A minibinder meets a Fructobacillus general stress protein

An isoleucine juts from a strand of the general stress protein of Fructobacillus ficulneus, and both a strand and a helix of our 87-residue minibinder close around it. The site continues across neighboring helices and a loop. Every structure and effect described here comes from computational prediction, and real binding may differ.

The target: MEHLLHNNVMAIKIQTQNGEIKVENDVIASVVGGATIANPGVVGMASRSALRDGMNQILNRENYGRGVVVSQTEAGVTVDVYIVVQYGMKLADISASVQRKVKYYLDSYLGIQVPEVNVIVQGIETKD

The starting binder: ESAIEEVAKRFAEKAKGKKERVRFRLKASEGGVSISVEIEADPEGLVDVLRKLEKILEKLSEVDKYNRKILQRLINLVRLIIKFLLQ

Backbone model:
Amino acid sequence: MEHLLHNNVMAIKIQTQNGEIKVENDVIASVVGGATIANPGVVGMASRSALRDGMNQILNRENYGRGVVVSQTEAGVTVDVYIVVQYGMKLADISASVQRKVKYYLDSYLGIQVPEVNVIVQGIETKD
Amino acid sequence: ESAIEEVAKRFAEKAKGKKERVRFRLKASEGGVSISVEIEADPEGLVDVLRKLEKILEKLSEVDKYNRKILQRLINLVRLIIKFLLQ
């Protein structure tokens, strides 16, 4: 049963012909965070946990790991990304763009196949 | 001889003459942020794994401007380990 729960993965193994490379969550969070905040309409990364007033804190780079959850399932690696978006943007478009970029960068830069990326909108900044 | 060269020599010496799999944990820190990577390889494939790691780190440094110094330190370490392994 524990293998079917979405546990945080401390590290992901990249298989090579002659061995393996193990990247820890900090590396993965760095790639995911960089790809995510580069998207138009994304204000920043958010914590998965609500703050005391119900507003989500926009994370500094040191804390991107709080807004990225990496899970191992039988279907493969799943990445959950928590964001704050700009008012007036279409959420579906932002989410699709973030999903595509995160999958692309993890595959291209780390060799990690991620069949599922979930984009969770924790907040919307007020306009302008 | 810089401190990074001393560390690289120690990694290379740990691998030379070994018949069993080698495991390296490479870590660099800056301003309270650290990045670590672990590799595991058979001795005859270690250089190939390290070259793959070097390319991964280079790509990461292009994307992650904020951690570029930490990533460059790791890149330099990997390059030196390869250099000393090939001597």

That isoleucine is target Ile21. The binder's second strand pairs with the strand carrying it, while the binder's second helix runs from there toward target Tyr109 and Leu110. All mutations are in the binder, and each variant is compared with the reference, the best design up to that point.

What do p.Lys59Ile and p.Leu60Phe do to the binder's helix? Lys59 lies against target Tyr109, and Leu60 against target Leu110. The pair is computed to be favorable and becomes the reference. Ile59 keeps the tyrosine contact, while Phe60 reaches target Val23, Val27 and Val31 as well as Leu110. Binder Ile56 also meets Leu110, though binder Val63 loses Tyr109. The ring probably fills a hydrophobic hollow more completely, but the two mutations share the credit.

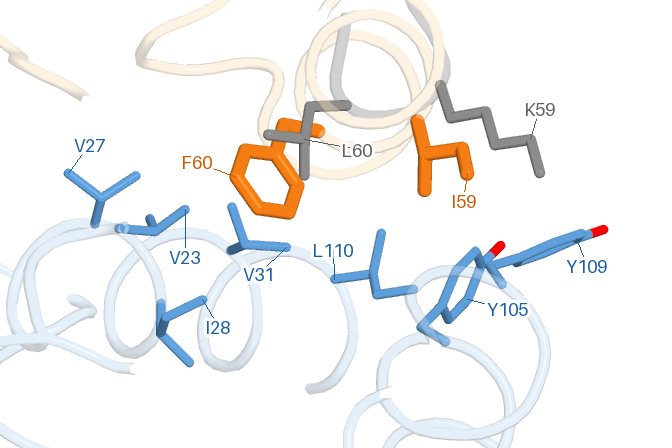
p.Leu60Phe and p.Lys59Ile near target Val23, Val27, Val31, Tyr109 and Leu110, with old side chains gray, new ones orange and target residues blue. In every panel, a dashed line is a polar contact in that particular model; the text counts only contacts that most of the models share.

How about p.Ile35Phe with p.Val63Ile? Ile35, on the strand, touches target Val27, and Val63, on the helix, touches target Val31, Ala35 and Tyr105. The modelled interface improves, and both mutations are carried forward. Phe35 adds target Ser30, Ile63 keeps the same partners, and binder Ser36 now bonds to target Glu24 backbone to backbone. Slightly larger nonpolar groups may make a snugger fit.

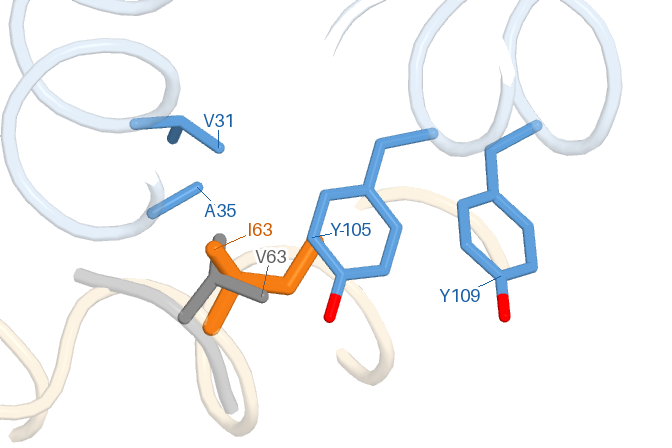
p.Val63Ile beside target Val31, Ala35, Tyr105 and Tyr109.

What happens to the strand with p.Ser36Asn and p.Glu38Pro? Ser36 and Glu38 form backbone hydrogen bonds with target Glu24 and Lys22, respectively. This variant is predicted to impair binding severely, and the binder can no longer be placed reliably. Proline is the natural suspect, since it lacks an amide hydrogen and fits poorly in a paired strand, though asparagine may contribute.

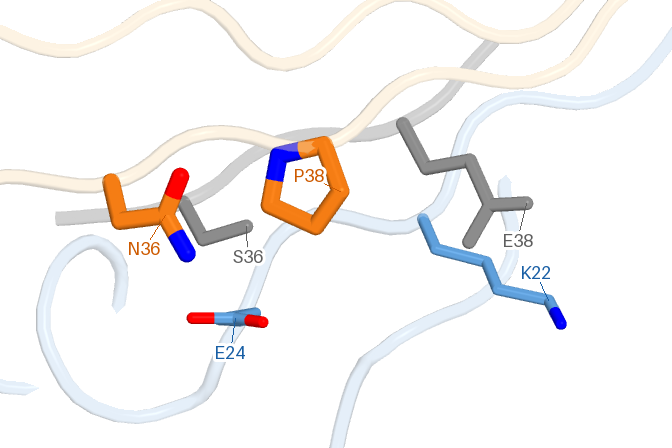
p.Glu38Pro and p.Ser36Asn with target Lys22 and Glu24.

And p.Glu38Thr on its own? Besides its backbone bond, Glu38 rests against target Lys22. The computed effect is neutral, so the reference stands. Thr38 keeps the bond and gives up the packing, while binder Arg25 gains a salt bridge to target Glu24 and binder Val37 loses target Val23. Threonine suits strands, and the backbone seems to matter most here.

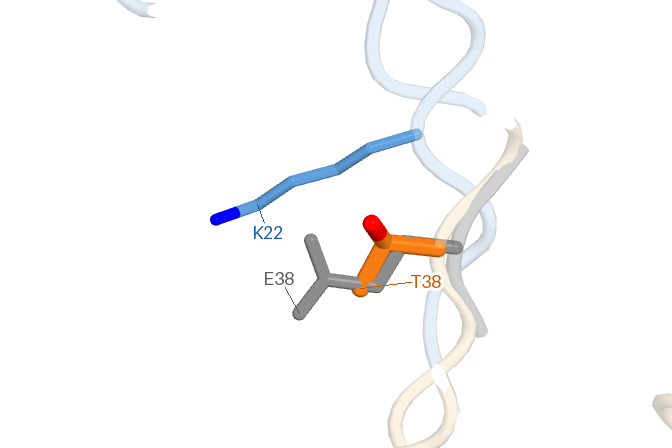
p.Glu38Thr opposite target Lys22.

How does the end of the strand respond to p.Glu40Tyr and p.Ala41Asn? Glu40 pairs with the backbone of target Glu20, bringing like charges close, and Ala41 grazes target Asn18 and Gly19. The combination is expected to reduce affinity. Tyr40 keeps the pairing and leans on Glu20, Asn41 stays peripheral, and binder Ile39 loses target Ile21. Removing the repulsion is apparently not enough, and the contacts leave the cause unclear.

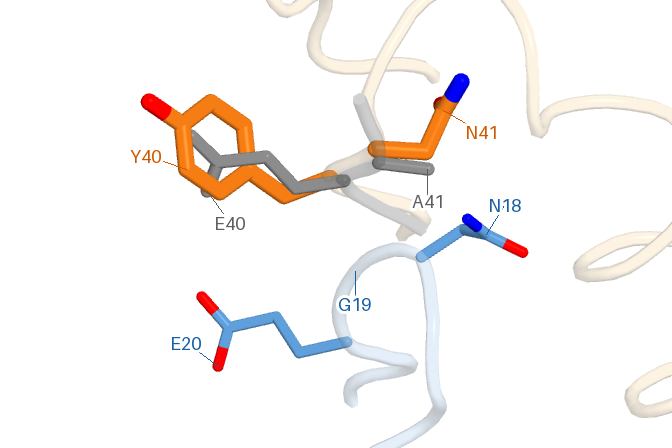
p.Glu40Tyr and p.Ala41Asn alongside target Asn18, Gly19 and Glu20.

What about a shorter acid, p.Glu40Asp, in place of the glutamate facing target Glu20? Predicted binding hardly changes. Asp40 retains both the backbone bond and the nearby like charge. Binder Ile39 again loses target Ile21, so that loss alone probably does not explain the preceding result.

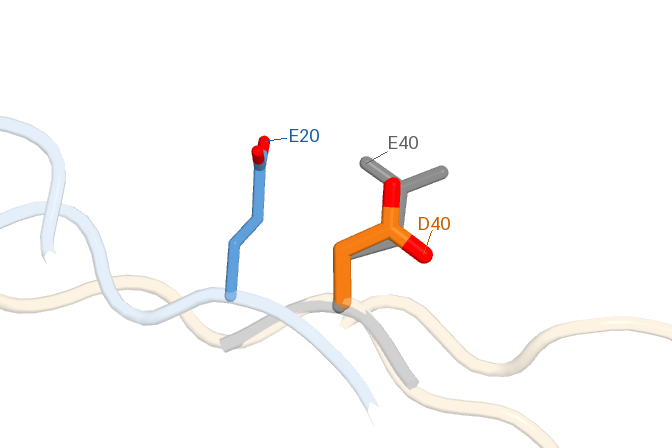
p.Glu40Asp across from target Glu20.

What follows from trimming the helix with p.Lys52Ser and p.Ile59Val? Lys52 lies over target Ile21, and Ile59 meets target Tyr109. The modelled interface is about as good as before, and neither mutation is kept. Ser52 only brushes target Thr16 and Ile21, while Val59 touches both Tyr109 and Leu110. These positions appear to tolerate smaller residues, unless a gain masks a loss.

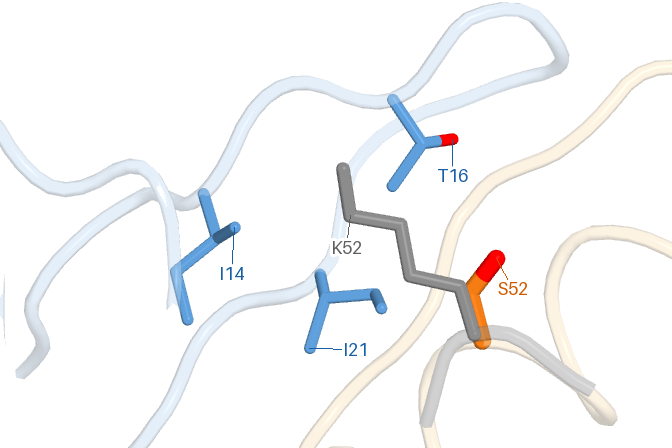
p.Lys52Ser near target Ile14, Thr16 and Ile21.

Where do p.Ala41His and p.Asp64Leu lead? Ala41 skims target Asn18 and Gly19. Asp64, in the loop after the helix, hydrogen-bonds to target Ser30 and Tyr64 and touches Val31. The result is computed to be strongly unfavorable. His41 gains a hydrogen bond to target Thr16, but Leu64 can only lean against Ser30 and Val31, and binder Phe35 loses Ser30. Leaving the target's hydroxyls without their partner is a plausible cost, as is bulk at position 41.

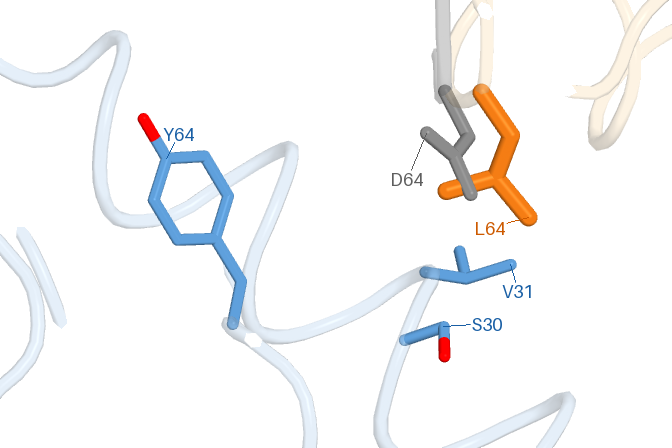
p.Asp64Leu with target Ser30, Val31 and Tyr64.

Do p.Arg23Asp and p.Tyr66Phe make a difference? Binder Arg23, on the first strand, has no lasting contact with the target, and Tyr66, in the loop, rests on target Arg61. Expected affinity stays about level. Asp23 is equally uninvolved, and Phe66 touches target Arg61 and Tyr64, suggesting that the binder tyrosine's hydroxyl adds little.

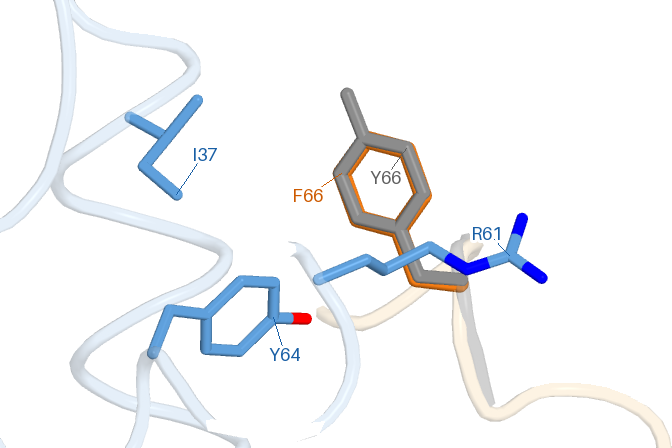
p.Tyr66Phe among target Ile37, Arg61 and Tyr64.

How does the helix take p.Leu53Arg and p.Ile59Leu? Leu53 sits against target Ile21, and Ile59 against target Tyr109. The modelled interface deteriorates sharply, leaving no dependable binding arrangement. A charged arginine forced against nonpolar Ile21 is the likelier cause, since leucine at 59 is a conservative swap, but neither is tested alone.

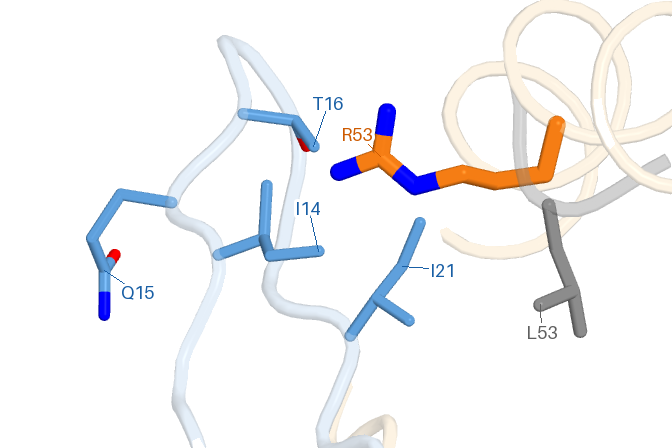
p.Leu53Arg, overlaid on the reference pose, near target Ile14, Gln15, Thr16 and Ile21.

Does side-chain branching matter in p.Ile56Leu? Ile56, midway along the helix, contacts target Leu110. The swap is computed to be neutral and is left behind. Leu56 makes the same contact, so either aliphatic shape seems to serve.

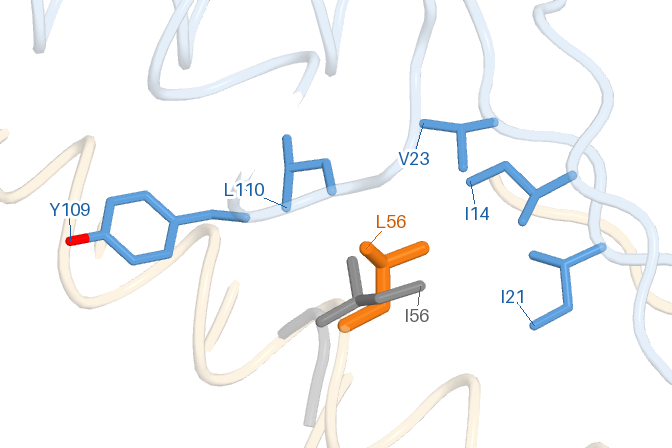
p.Ile56Leu facing target Ile14, Ile21, Val23, Tyr109 and Leu110.

What comes of p.Arg21Tyr with p.Val49Ala? Binder Arg21, in a loop, just reaches target Gly19, while Val49, on the helix, covers target Asn18 and Ile21. Together they are predicted to impair binding. Tyr21 finds no steady partner, Ala49 touches target Thr16 instead, and binder Ile39 slips off Ile21. New polar contacts appear, including a salt bridge from binder Glu40 to target Lys22, but they may not repay the thinner cover over target Ile21.

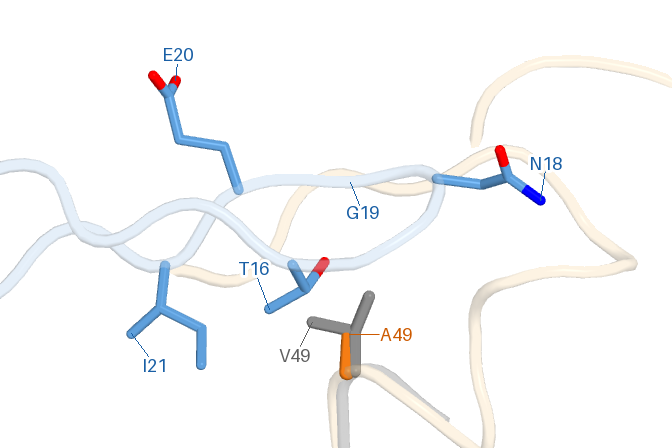
p.Val49Ala beside target Thr16, Asn18, Gly19, Glu20 and Ile21.

What is the effect of p.Phe60Ala alone? In the reference, the ring sits among target Val23, Val27, Ile28, Val31 and Leu110. The mutation is expected to reduce affinity. Ala60 makes only glancing contact with target Val27, Ser30 and Val31, and binder Val37, Ile63 and Asp64 each lose a contact. A methyl group presumably leaves the hollow underfilled, which supports a role for the ring in the first variant.

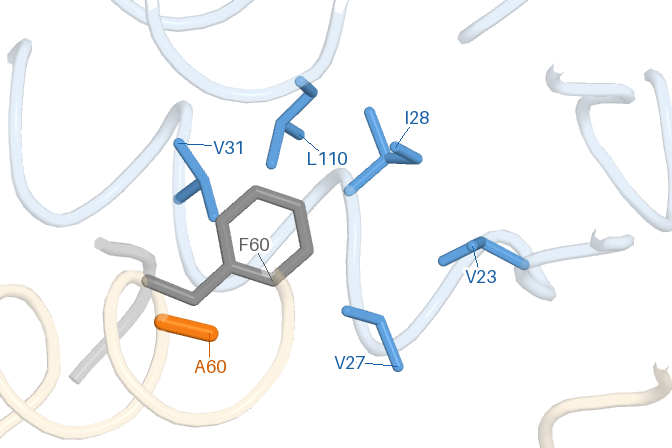
p.Phe60Ala amid target Val23, Val27, Ile28, Val31 and Leu110.

How do p.Glu38Pro and p.Tyr66Phe behave together? Glu38 pairs with target Lys22, and Tyr66 lies on target Arg61. The combination is computed to be highly unfavorable. Phe66 spreads over target Gly34, Ile37, Arg61 and Tyr64. Pro38 keeps a backbone bond to Lys22, but binder Ser36 loses its pairing with target Glu24, and binder Val37 loses target Val23. Since Phe66 appeared earlier in a neutral variant, proline distorting the strand is the likely explanation.

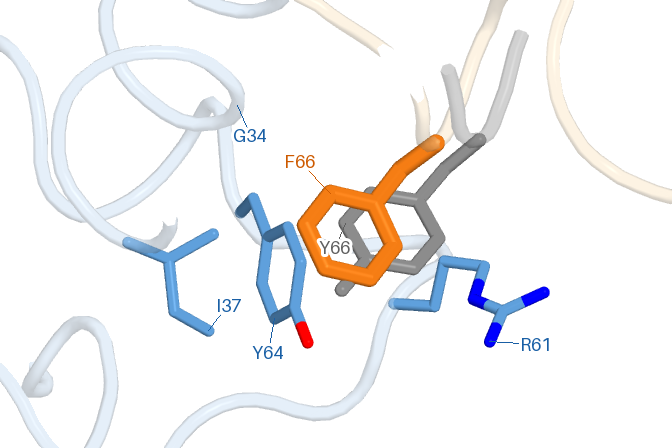
p.Tyr66Phe with target Gly34, Ile37, Arg61 and Tyr64.

What if p.Tyr66Gly removes the side chain that rests on target Arg61? This is predicted to improve binding, and the variant becomes the reference. Gly66 hardly contacts target Arg61 and Glu62, but neighboring binder Asn67 now settles against Glu62 and hydrogen-bonds to its backbone. Glycine's small size and flexibility probably let the loop bring that asparagine into place.

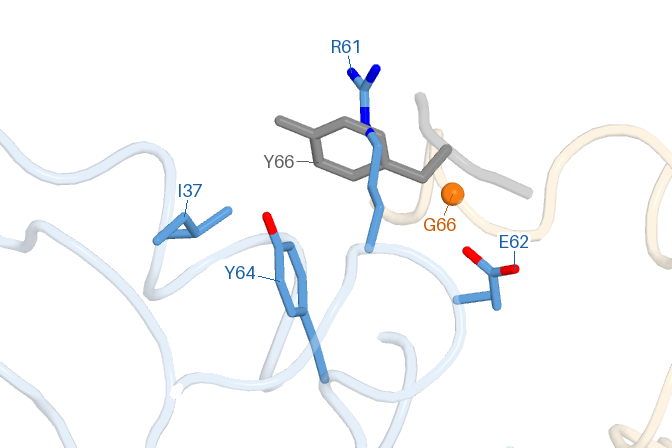
p.Tyr66Gly near target Ile37, Arg61, Glu62 and Tyr64.

How does the same loop fare with p.Asp64Gly and p.Gly66Ala? Asp64 hydrogen-bonds to target Ser30 and touches Val31, while Gly66 sits lightly by target Arg61 and Glu62. The modelled interface deteriorates. Gly64 has no consistent partner, Ala66 meets target Arg61 and Tyr64, and binder Asn67 shifts its hydrogen bond to the backbone of Ser30. Losing the aspartate's bond, the glycine's freedom, or both could be responsible.

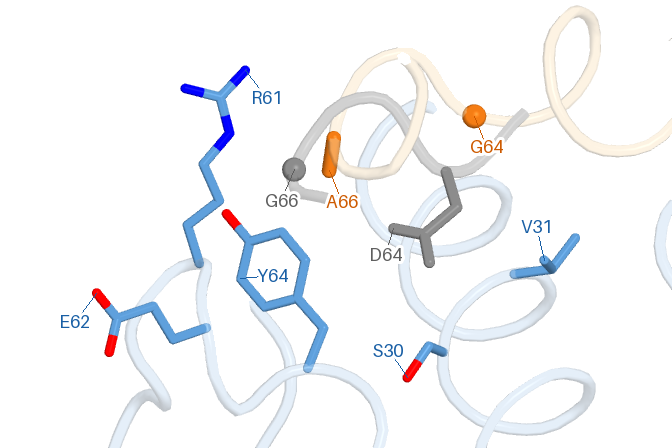
p.Asp64Gly and p.Gly66Ala with target Ser30, Val31, Arg61, Glu62 and Tyr64.

What does p.Gly66Asp do, placing an acid where glycine skirts target Arg61 and Glu62? It is expected to reduce affinity, so the glycine stays. Asp66 does form a salt bridge with Arg61, but binder Asn67 no longer nestles against Glu62. The loop's fit seems to be worth more than this charge pair.

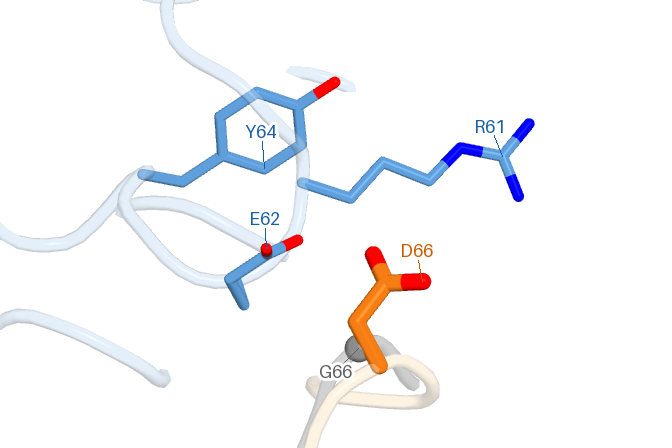
p.Gly66Asp next to target Arg61, Glu62 and Tyr64.

The best design overall carries p.Ile35Phe, p.Lys59Ile, p.Leu60Phe, p.Val63Ile and p.Tyr66Gly. Its modelled interface is confidently placed and is computed to be far more favorable than the starting one.

Its sequence: ESAIEEVAKRFAEKAKGKKERVRFRLKASEGGVSFSVEIEADPEGLVDVLRKLEKILEIFSEIDKGNRKILQRLINLVRLIIKFLLQ

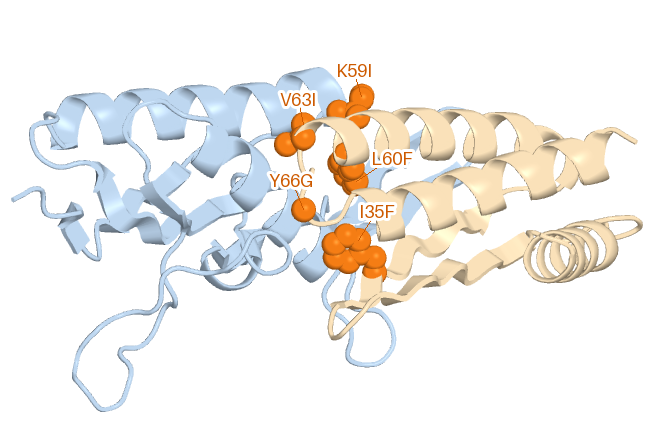
The whole final complex, with the target pale blue, the binder pale orange and side chains that differ from the start as orange spheres.

For this target, the predictions favor a binder strand whose backbone pairs through positions 36, 38 and 40 with target Glu24, Lys22 and Glu20. Threonine at 38 or aspartate at 40 is tolerated, but both variants with proline at 38 fare very poorly, and neither variant that enlarges Ala41 does well.

They also favor a nonpolar face beside that strand. Binder Val49 and Leu53 cover target Ile21, and variants that shrink the former or charge the latter lose ground. Position 60 prefers a large hydrophobic residue such as phenylalanine, among target Val23, Val27, Val31 and Leu110. Around it sit Phe35, isoleucine or leucine at 56, isoleucine or valine at 59, and Ile63.

In the loop, the predictions favor keeping Asp64 as a hydrogen-bond partner for target Ser30, and glycine at 66 so that Asn67 can reach target Glu62. Extra ring contacts or a salt bridge at 66 are best not bought at the expense of that fit.